# Redesigning a minibinder against a CBS-domain protein

The target is a putative signal-transduction protein with CBS domains from Alphaproteobacteria.

Target sequence, possibly one domain of the protein: MNQSFFLPVREVMTRDPQRIDGMATVREALARMENRGISSLVVDRRDERDEFGLLLAADIAREAIGKNRPLSRTNIYEIMTKPAPTVDAEMNIKYAVRFMSQFGMSHCLVLDNRDLVGLVTLRDMTIHYLREAEGR

Starting minibinder: MKLEEFMKFLELLKEDKNKKNKEKVIQILGVGYYFAENLSYMEEKGEKPTETAKNKFKYFVKLVKKTYPEDSEVIKKLKELEK

A model of the two together, with the target as the first chain:
Amino acid sequence: MNQSFFLPVREVMTRDPQRIDGMATVREALARMENRGISSLVVDRRDERDEFGLLLAADIAREAIGKNRPLSRTNIYEIMTKPAPTVDAEMNIKYAVRFMSQFGMSHCLVLDNRDLVGLVTLRDMTIHYLREAEGR
Amino acid sequence: MKLEEFMKFLELLKEDKNKKNKEKVIQILGVGYYFAENLSYMEEKGEKPTETAKNKFKYFVKLVKKTYPEDSEVIKKLKELEK
């Protein structure tokens, strides 16, 4: 067995990421992030044919606060990333990290087929990779 | 299909400068890299694609076709790749 071990995204993902409706306001999104102690939300797809979105606290900072947009009157769909970047639950984190790094992404949704099963960050994948490489 | 040819197609998608496609291309590439991982393993082992890998390729194709018009160079090259 080589020193490169297989570690799928599903082993390091956050299950049950917090979700929000795209018609919610940025103020509502920030309240959710504060109340839950999180910096990211999955934006629900409108129907089975639609794609999920992703909203980060950094997006709000850049696109709403930084542009003096009224938080109570700006909807999430106006500033979210859609379609959200995704990786497969069974993808080797080595390649998921490469993909995310290449495009400067800190967060990706995790899908199994078209089902949302989690969310990953570069930080979490790096920590778990080190842990597995050290046999912990 | 050969991993090298598939990777060349992914590089073509990465070169798309249309900002309207940016997020869609990133989504497509996420699926594509997973399929490439499966292709690499199968070429190394001399095995046929699994049903899961075939389904991921079908989804990849669907995403590309939703993003690019039928008469585009991208779709033309995709059809060559499907052969």

All structures here were computed rather than measured, and every judgment about binding comes from a prediction of interface quality.

Round 1. The substitution K24F was made in helix 2 of the starting binder, where the lysine rested against the target's P83. The variant was predicted to bind better and became the working design. Phenylalanine kept the same partner, and its flat, nonpolar face may have suited the proline ring more than a flexible, charged side chain did.

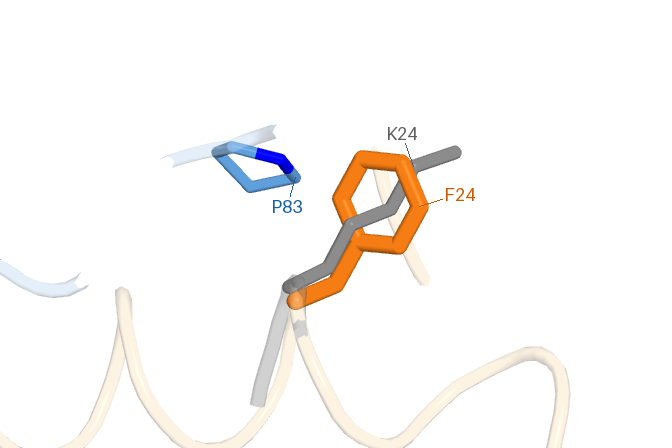
K24F beside the target's P83, with the old side chain in gray, the new one in orange and the target in blue. Throughout, dashed lines are the polar contacts of just the one model drawn; the text goes by what most predictions agree on, which may be fewer bonds.

Round 2. L29F enlarged a helix 2 residue that lay against the target's F103. Predicted binding was far worse, and the substitution was discarded. No reliable model of the complex emerged, so the new ring's contacts were unknown. It may have been hard to accommodate among the binder side chains then surrounding it.

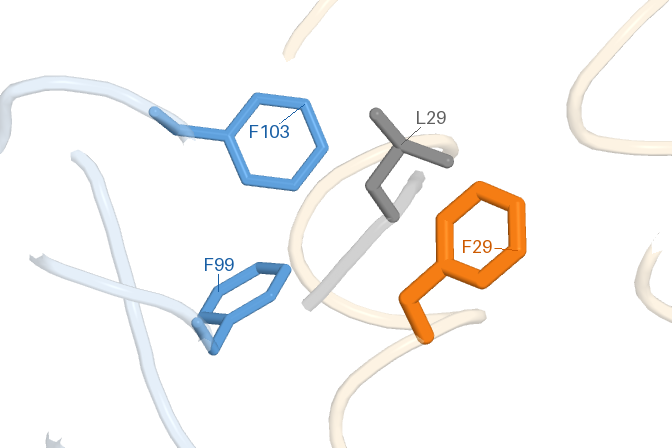
L29F with the target's F99 and F103.

Round 3. K17M, K22R, F24K and Y33F were made together. The binder's K17, in a loop, and K22, in helix 2, had no stable partners on the target. F24 touched the target's P83, while Y33 lay on its F99 and hydrogen-bonded to its Q102. This combination was predicted to bind better and was carried forward whole. M17 and the binder's unchanged K14 now leaned on the target's F103, and R22 hydrogen-bonded to that residue's backbone. The restored K24 still met P83, and F33 stayed on F99 without the hydrogen bond. Fuller enclosure of F103 plausibly helped, though no single substitution could be credited.

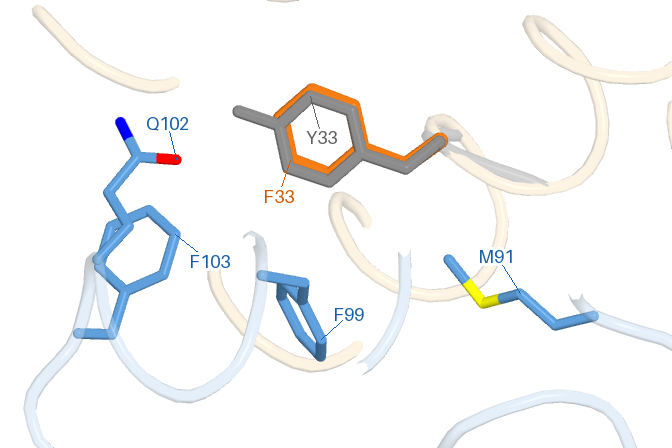
Y33F with the target's M91, F99, Q102 and F103.

Round 4. Helix 2 received K24G, L29F, G30L and F33V. The old residues touched the target's P83, F103 and F99 from positions 24, 29 and 33 respectively, while G30 grazed its T86, M91 and F99. The variant was predicted to bind far worse and was dropped. It had no dependable bound arrangement. Leucine may have crowded the close approach that glycine allowed, and valine may have left F99 poorly covered, but these effects could not be separated from the rest.

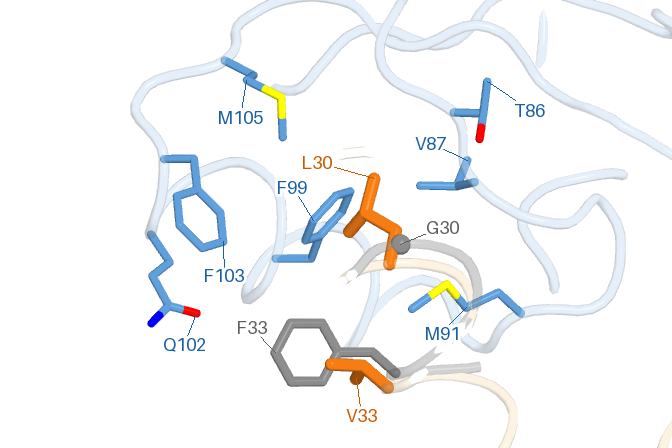
G30L and F33V laid onto the earlier design's pose, near the target's T86, M91, F99 and F103.

Round 5. E23G was paired with L29F, replacing a glutamate that lay on the target's P83 and the leucine on its F103. The prediction was for better binding, and the pair entered the working design. G23 only brushed P83, but F29 reached the target's F99, Q102 and F103. The binder's K14 gained hydrogen bonds to the side chain and backbone of Q102, and its I26 met the target's P85. In exchange, binder K24 left P83, R22 lost its hydrogen bond, and K56 lost a salt bridge to the target's D88. Since L29F had fared so differently in round 2, its effect apparently depended on context: G23 or the round 3 substitutions may have let the ring settle against the target's aromatic residues.

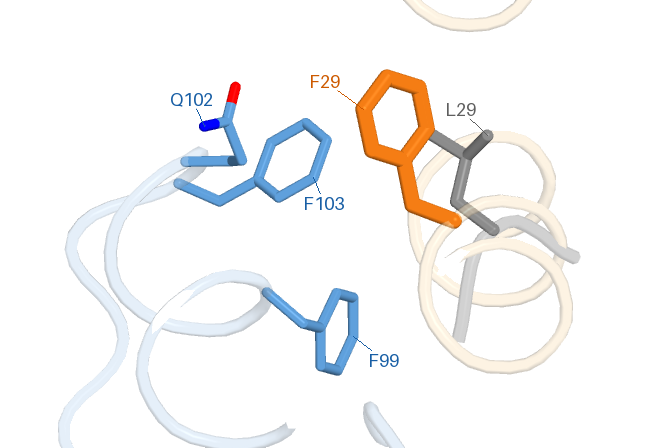
L29F with the target's F99, Q102 and F103.

Round 6. G23I, F29W, G30F and S40I each added bulk to helix 2. G23 had skimmed the target's P83, and G30 its T86, M91 and F99. F29 had lain against F99, Q102 and F103, and S40 had hydrogen-bonded to the target's Y95. Binding was predicted to be far worse, so none was kept. The complex could not be modelled with confidence. Overcrowding was a likely cause, with a large residue at position 30 suspect as in round 4, and isoleucine could not have preserved the serine's hydrogen bond.

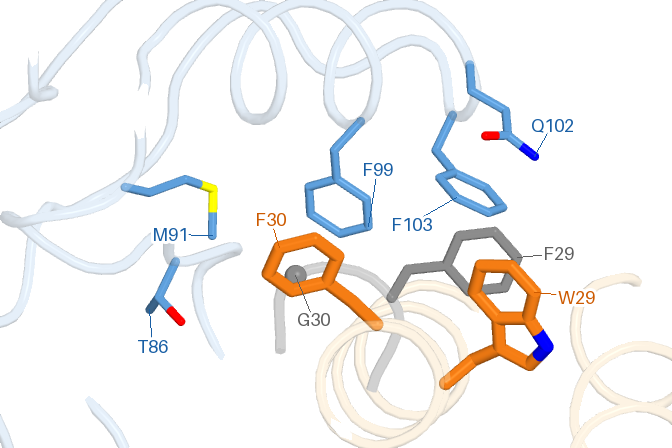
G30F and F29W with the target's T86, M91, F99, Q102 and F103.

Round 7. K14R replaced the helix 1 lysine that touched the target's F103 and hydrogen-bonded to both the backbone and side chain of Q102. Arginine was predicted to bind worse, and lysine stayed. R14 held only the backbone bond. The binder's F29 also lost touch with Q102, and its Y34 lost a hydrogen bond to the target's D88. Because the charge was unchanged, the broader tip of arginine probably fitted this spot less neatly.

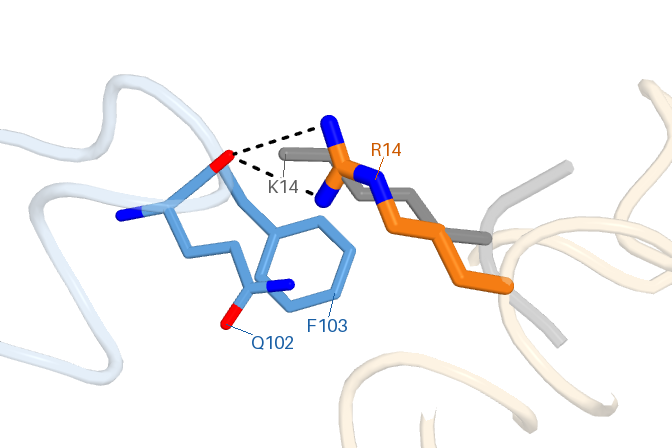
K14R with the target's Q102 and F103.

Round 8. This round combined R22K, F33Y, E37Q and T50S. R22 lightly touched the target's F103, and F33 lay against its R98, F99 and Q102. E37 contacted the target's N92 and Y95, hydrogen-bonding to the N92 backbone, while the loop residue T50 had no lasting partner. The set was predicted to bind worse and was not adopted. Y33 and Q37 preserved their predecessors' contacts, and neither K22 nor S50 engaged the target steadily. Binder Q27 stopped touching the target's P83, and F29 left Q102. These small shifts did not identify which substitution was responsible.

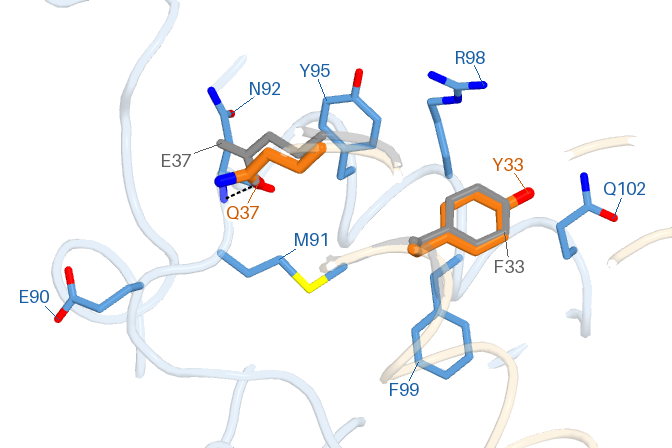
F33Y and E37Q with target residues including N92, Y95, R98, F99 and Q102.

Round 9. L13I in helix 1 and T67V in helix 3 altered binder residues with no persistent target contact. Predicted binding was about the same, leaving the working design in place. Neither new side chain engaged the target, which probably explained the indifference. The binder's R22 regained its hydrogen bond to the backbone of target F103, and V25 touched that residue, without evident benefit.

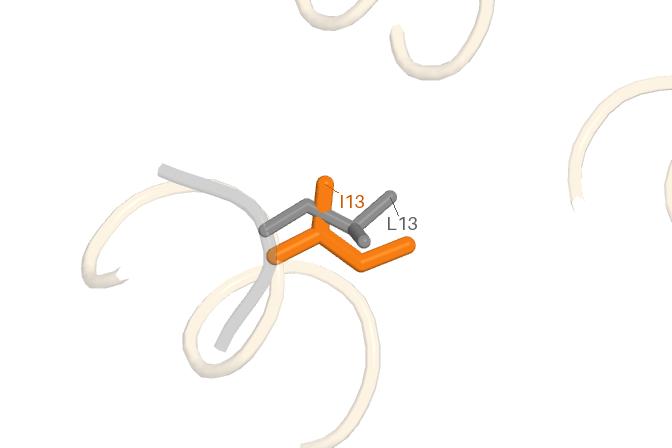
L13I, with no target residue near enough to be drawn.

Round 10. I26L changed a helix 2 residue nestled among the target's P85, F99, F103 and M105. With leucine, the binder was predicted to bind worse, so isoleucine was retained. L26 reached only F103 and M105, and the binder's K14, F29 and F33 all lost interactions with the target's Q102. Leucine is the same size as isoleucine but branches farther from the backbone, which suggested that shape mattered in this hydrophobic patch.

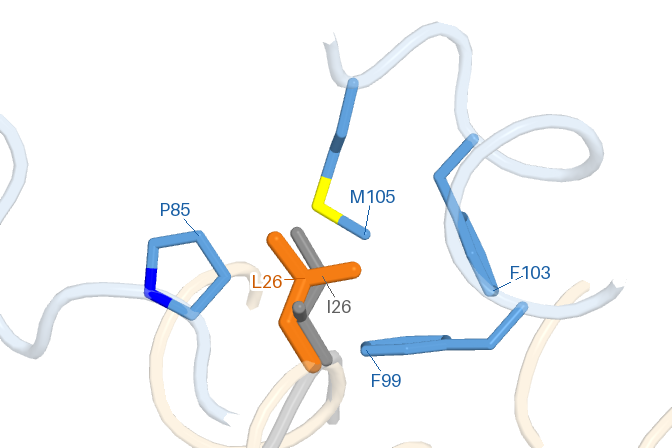
I26L with the target's P85, F99, F103 and M105.

Round 11. R22K was combined with F29D. The arginine had only glancing contact with the target's F103, whereas the phenylalanine sat against F99, Q102 and F103. Far worse binding was predicted, and both were rejected. No credible complex was obtained. R22K had been part of a milder setback in round 8, making aspartate the likelier cause: it would have put a short, charged group where a ring had covered nonpolar surface.

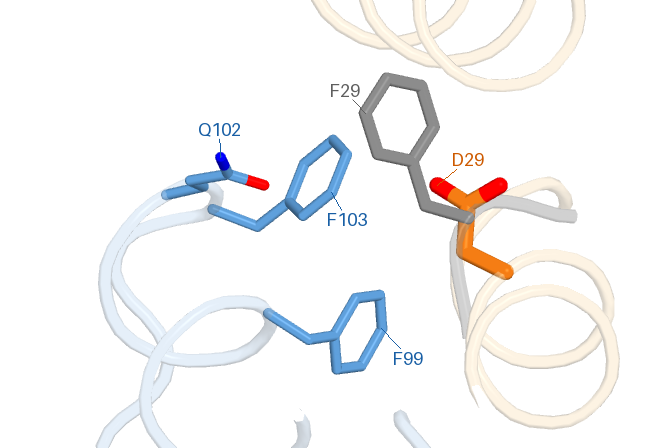
F29D with the target's F99, Q102 and F103.

Round 12. R22M alone replaced the binder arginine at the edge of the target's F103. This variant was predicted to bind worse and was set aside. Methionine made no steady contact with the target. Its side chain could not supply the hydrogen bond to the F103 backbone that arginine formed in some models, although so marginal a contact was only a tentative explanation.

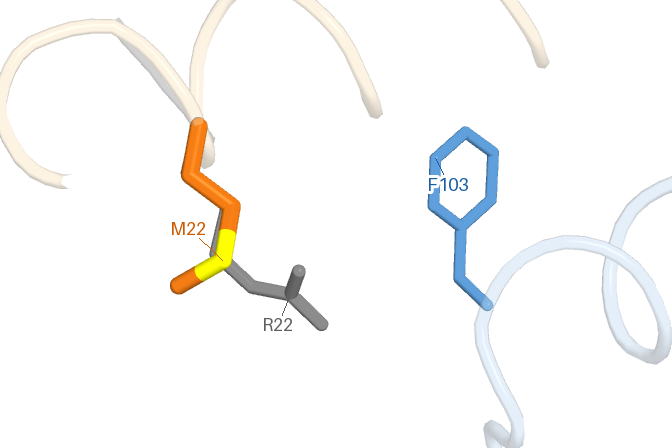
R22M beside the target's F103.

Round 13. N38L and K62E were introduced together. N38, in helix 2, had no regular target partner, and K62, in helix 3, sat near the target's similarly charged R114. The pair left predicted binding essentially unchanged and was not carried forward. L38 remained unengaged, while E62 formed a salt bridge with R114. Binder K56 recovered its salt bridge with the target's D88, and R22 its bond to the F103 backbone. However, binder F29 left Q102, and Y34 and S40 lost their hydrogen bonds to the target's D88 and Y95. Gains and losses may have cancelled, and salt bridges exposed to water often contribute little.

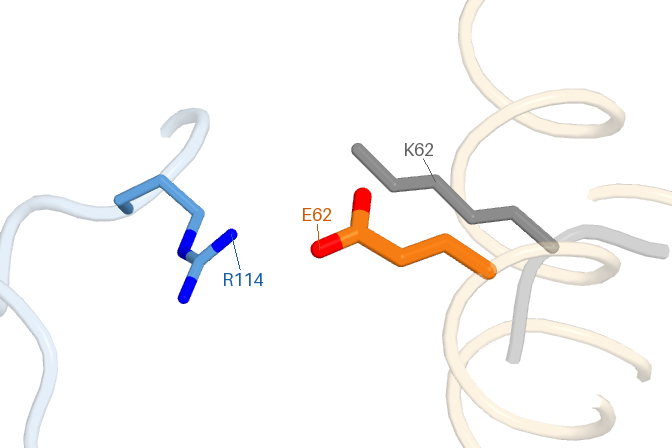
K62E beside the target's R114.

Round 14. F29W and Y34N replaced aromatic residues of helix 2. F29 touched the target's F99, Q102 and F103, while Y34 lay across its D88, E90 and M91 and hydrogen-bonded to D88. The result was predicted to bind worse, and the working design stood. W29 kept the same partners, but N34 lost both E90 and the hydrogen bond. Binder F33 traded the target's Q102 for Y95, and R22 bonded to the F103 backbone. The shorter reach of asparagine seemed the more likely cost, though tryptophan was not tested alone.

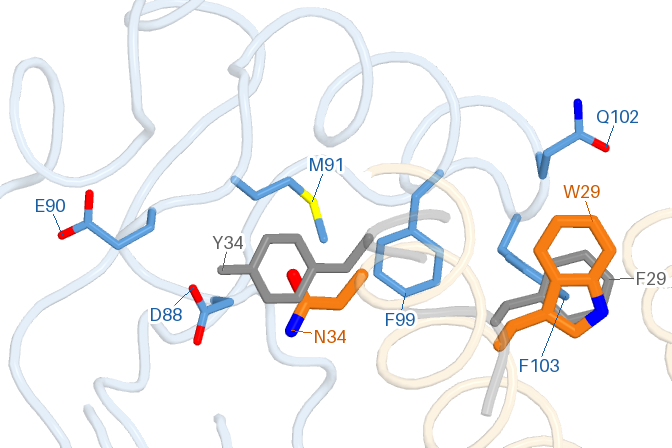
F29W and Y34N with the target's D88, E90, M91, F99, Q102 and F103.

Round 15. K14E, I26M, F33K and E37P all fell on contact residues. K14 had engaged the target's Q102 and F103; I26 its P85, F99, F103 and M105; F33 its R98, F99 and Q102; and E37 its N92 and Y95. The variant was predicted to bind far worse and was abandoned. Its placement on the target was too uncertain to read contacts. Glutamate could not donate the hydrogen bonds of K14, lysine at 33 would bring positive charge near R98, and proline could distort helix 2. Any of these might have contributed.

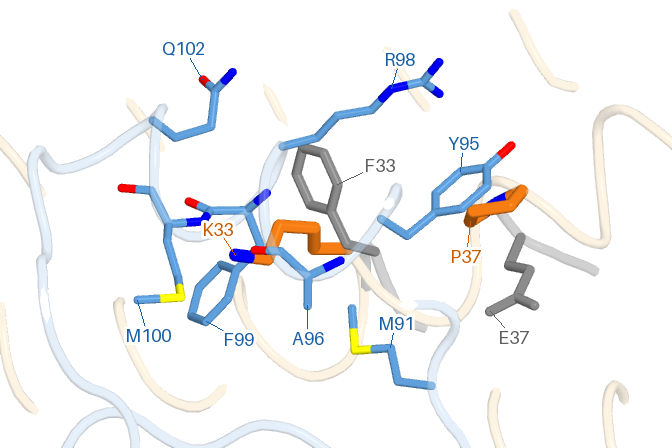
F33K and E37P laid onto the earlier design's pose, near target residues including Y95, R98, F99 and Q102.

Round 16. The substitutions were I26V, G30A, F33Y and Y59P. I26 sat among the target's P85, F99, F103 and M105, and F33 against its R98, F99 and Q102. G30 grazed the target's T86, M91 and F99, and Y59, in helix 3, just reached its R114. Predicted binding was worse, so the set was not kept. V26 and Y33 retained the same partners, A30 pressed on F99, and P59 had no stable contact. Binder R22 bonded to the F103 backbone, but Q27 lost its hydrogen bond to the target's E51. That loss, or a proline disturbing helix 3, may have mattered.

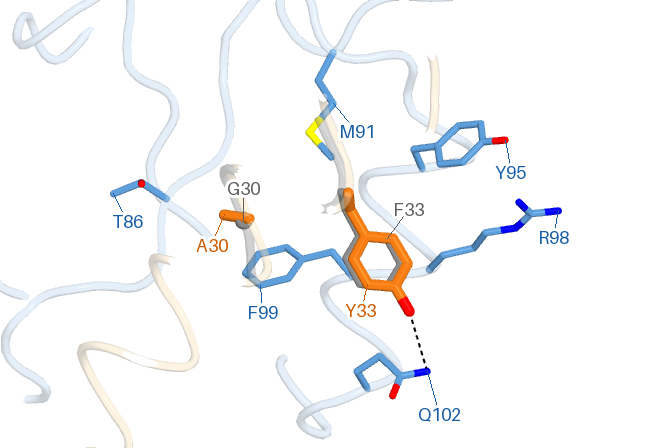
F33Y and G30A with the target's T86, M91, Y95, R98, F99 and Q102.

The best design was the one from round 5, carrying K17M, K22R, E23G, L29F and Y33F relative to the start. It had a confidently modelled interface and was predicted to bind far better than the starting binder.

Final sequence: MKLEEFMKFLELLKEDMNKKNRGKVIQIFGVGFYFAENLSYMEEKGEKPTETAKNKFKYFVKLVKKTYPEDSEVIKKLKELEK

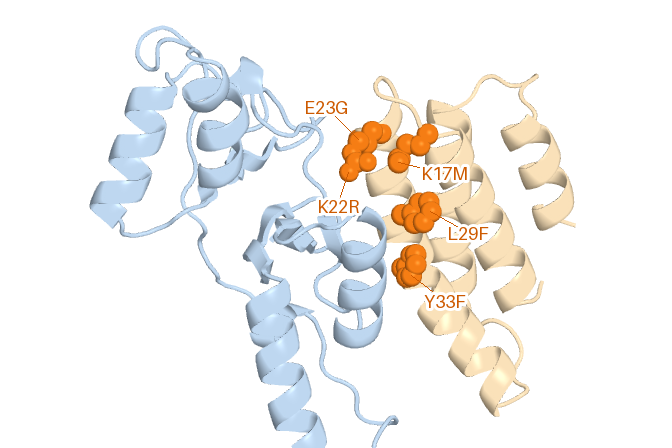
The final complex, with the target in pale blue, the binder in pale orange and side chains that differ from the start as orange spheres.

For this target, the predictions favored nonpolar coverage of F99 and F103, supplied by the binder's M17, I26, F29 and F33. Isoleucine was preferred to leucine at position 26, while phenylalanine at 29 helped only alongside other substitutions. Around this core, the favored binder had lysine at 14 to hydrogen-bond with the target's Q102, arginine at 22 beside F103, and tyrosine at 34 to span D88, E90 and M91. Its Q27, E37 and S40 added hydrogen bonds to the target's E51, N92 backbone and Y95, respectively, though their individual worth was not isolated.

The predictions argued against bulk at binder position 30, charge at 29 or 33, a short side chain at 34 and proline within the helices, although each warning came from combined substitutions. Pairing charges with the target's R114 brought no net predicted gain in the variant that tried it.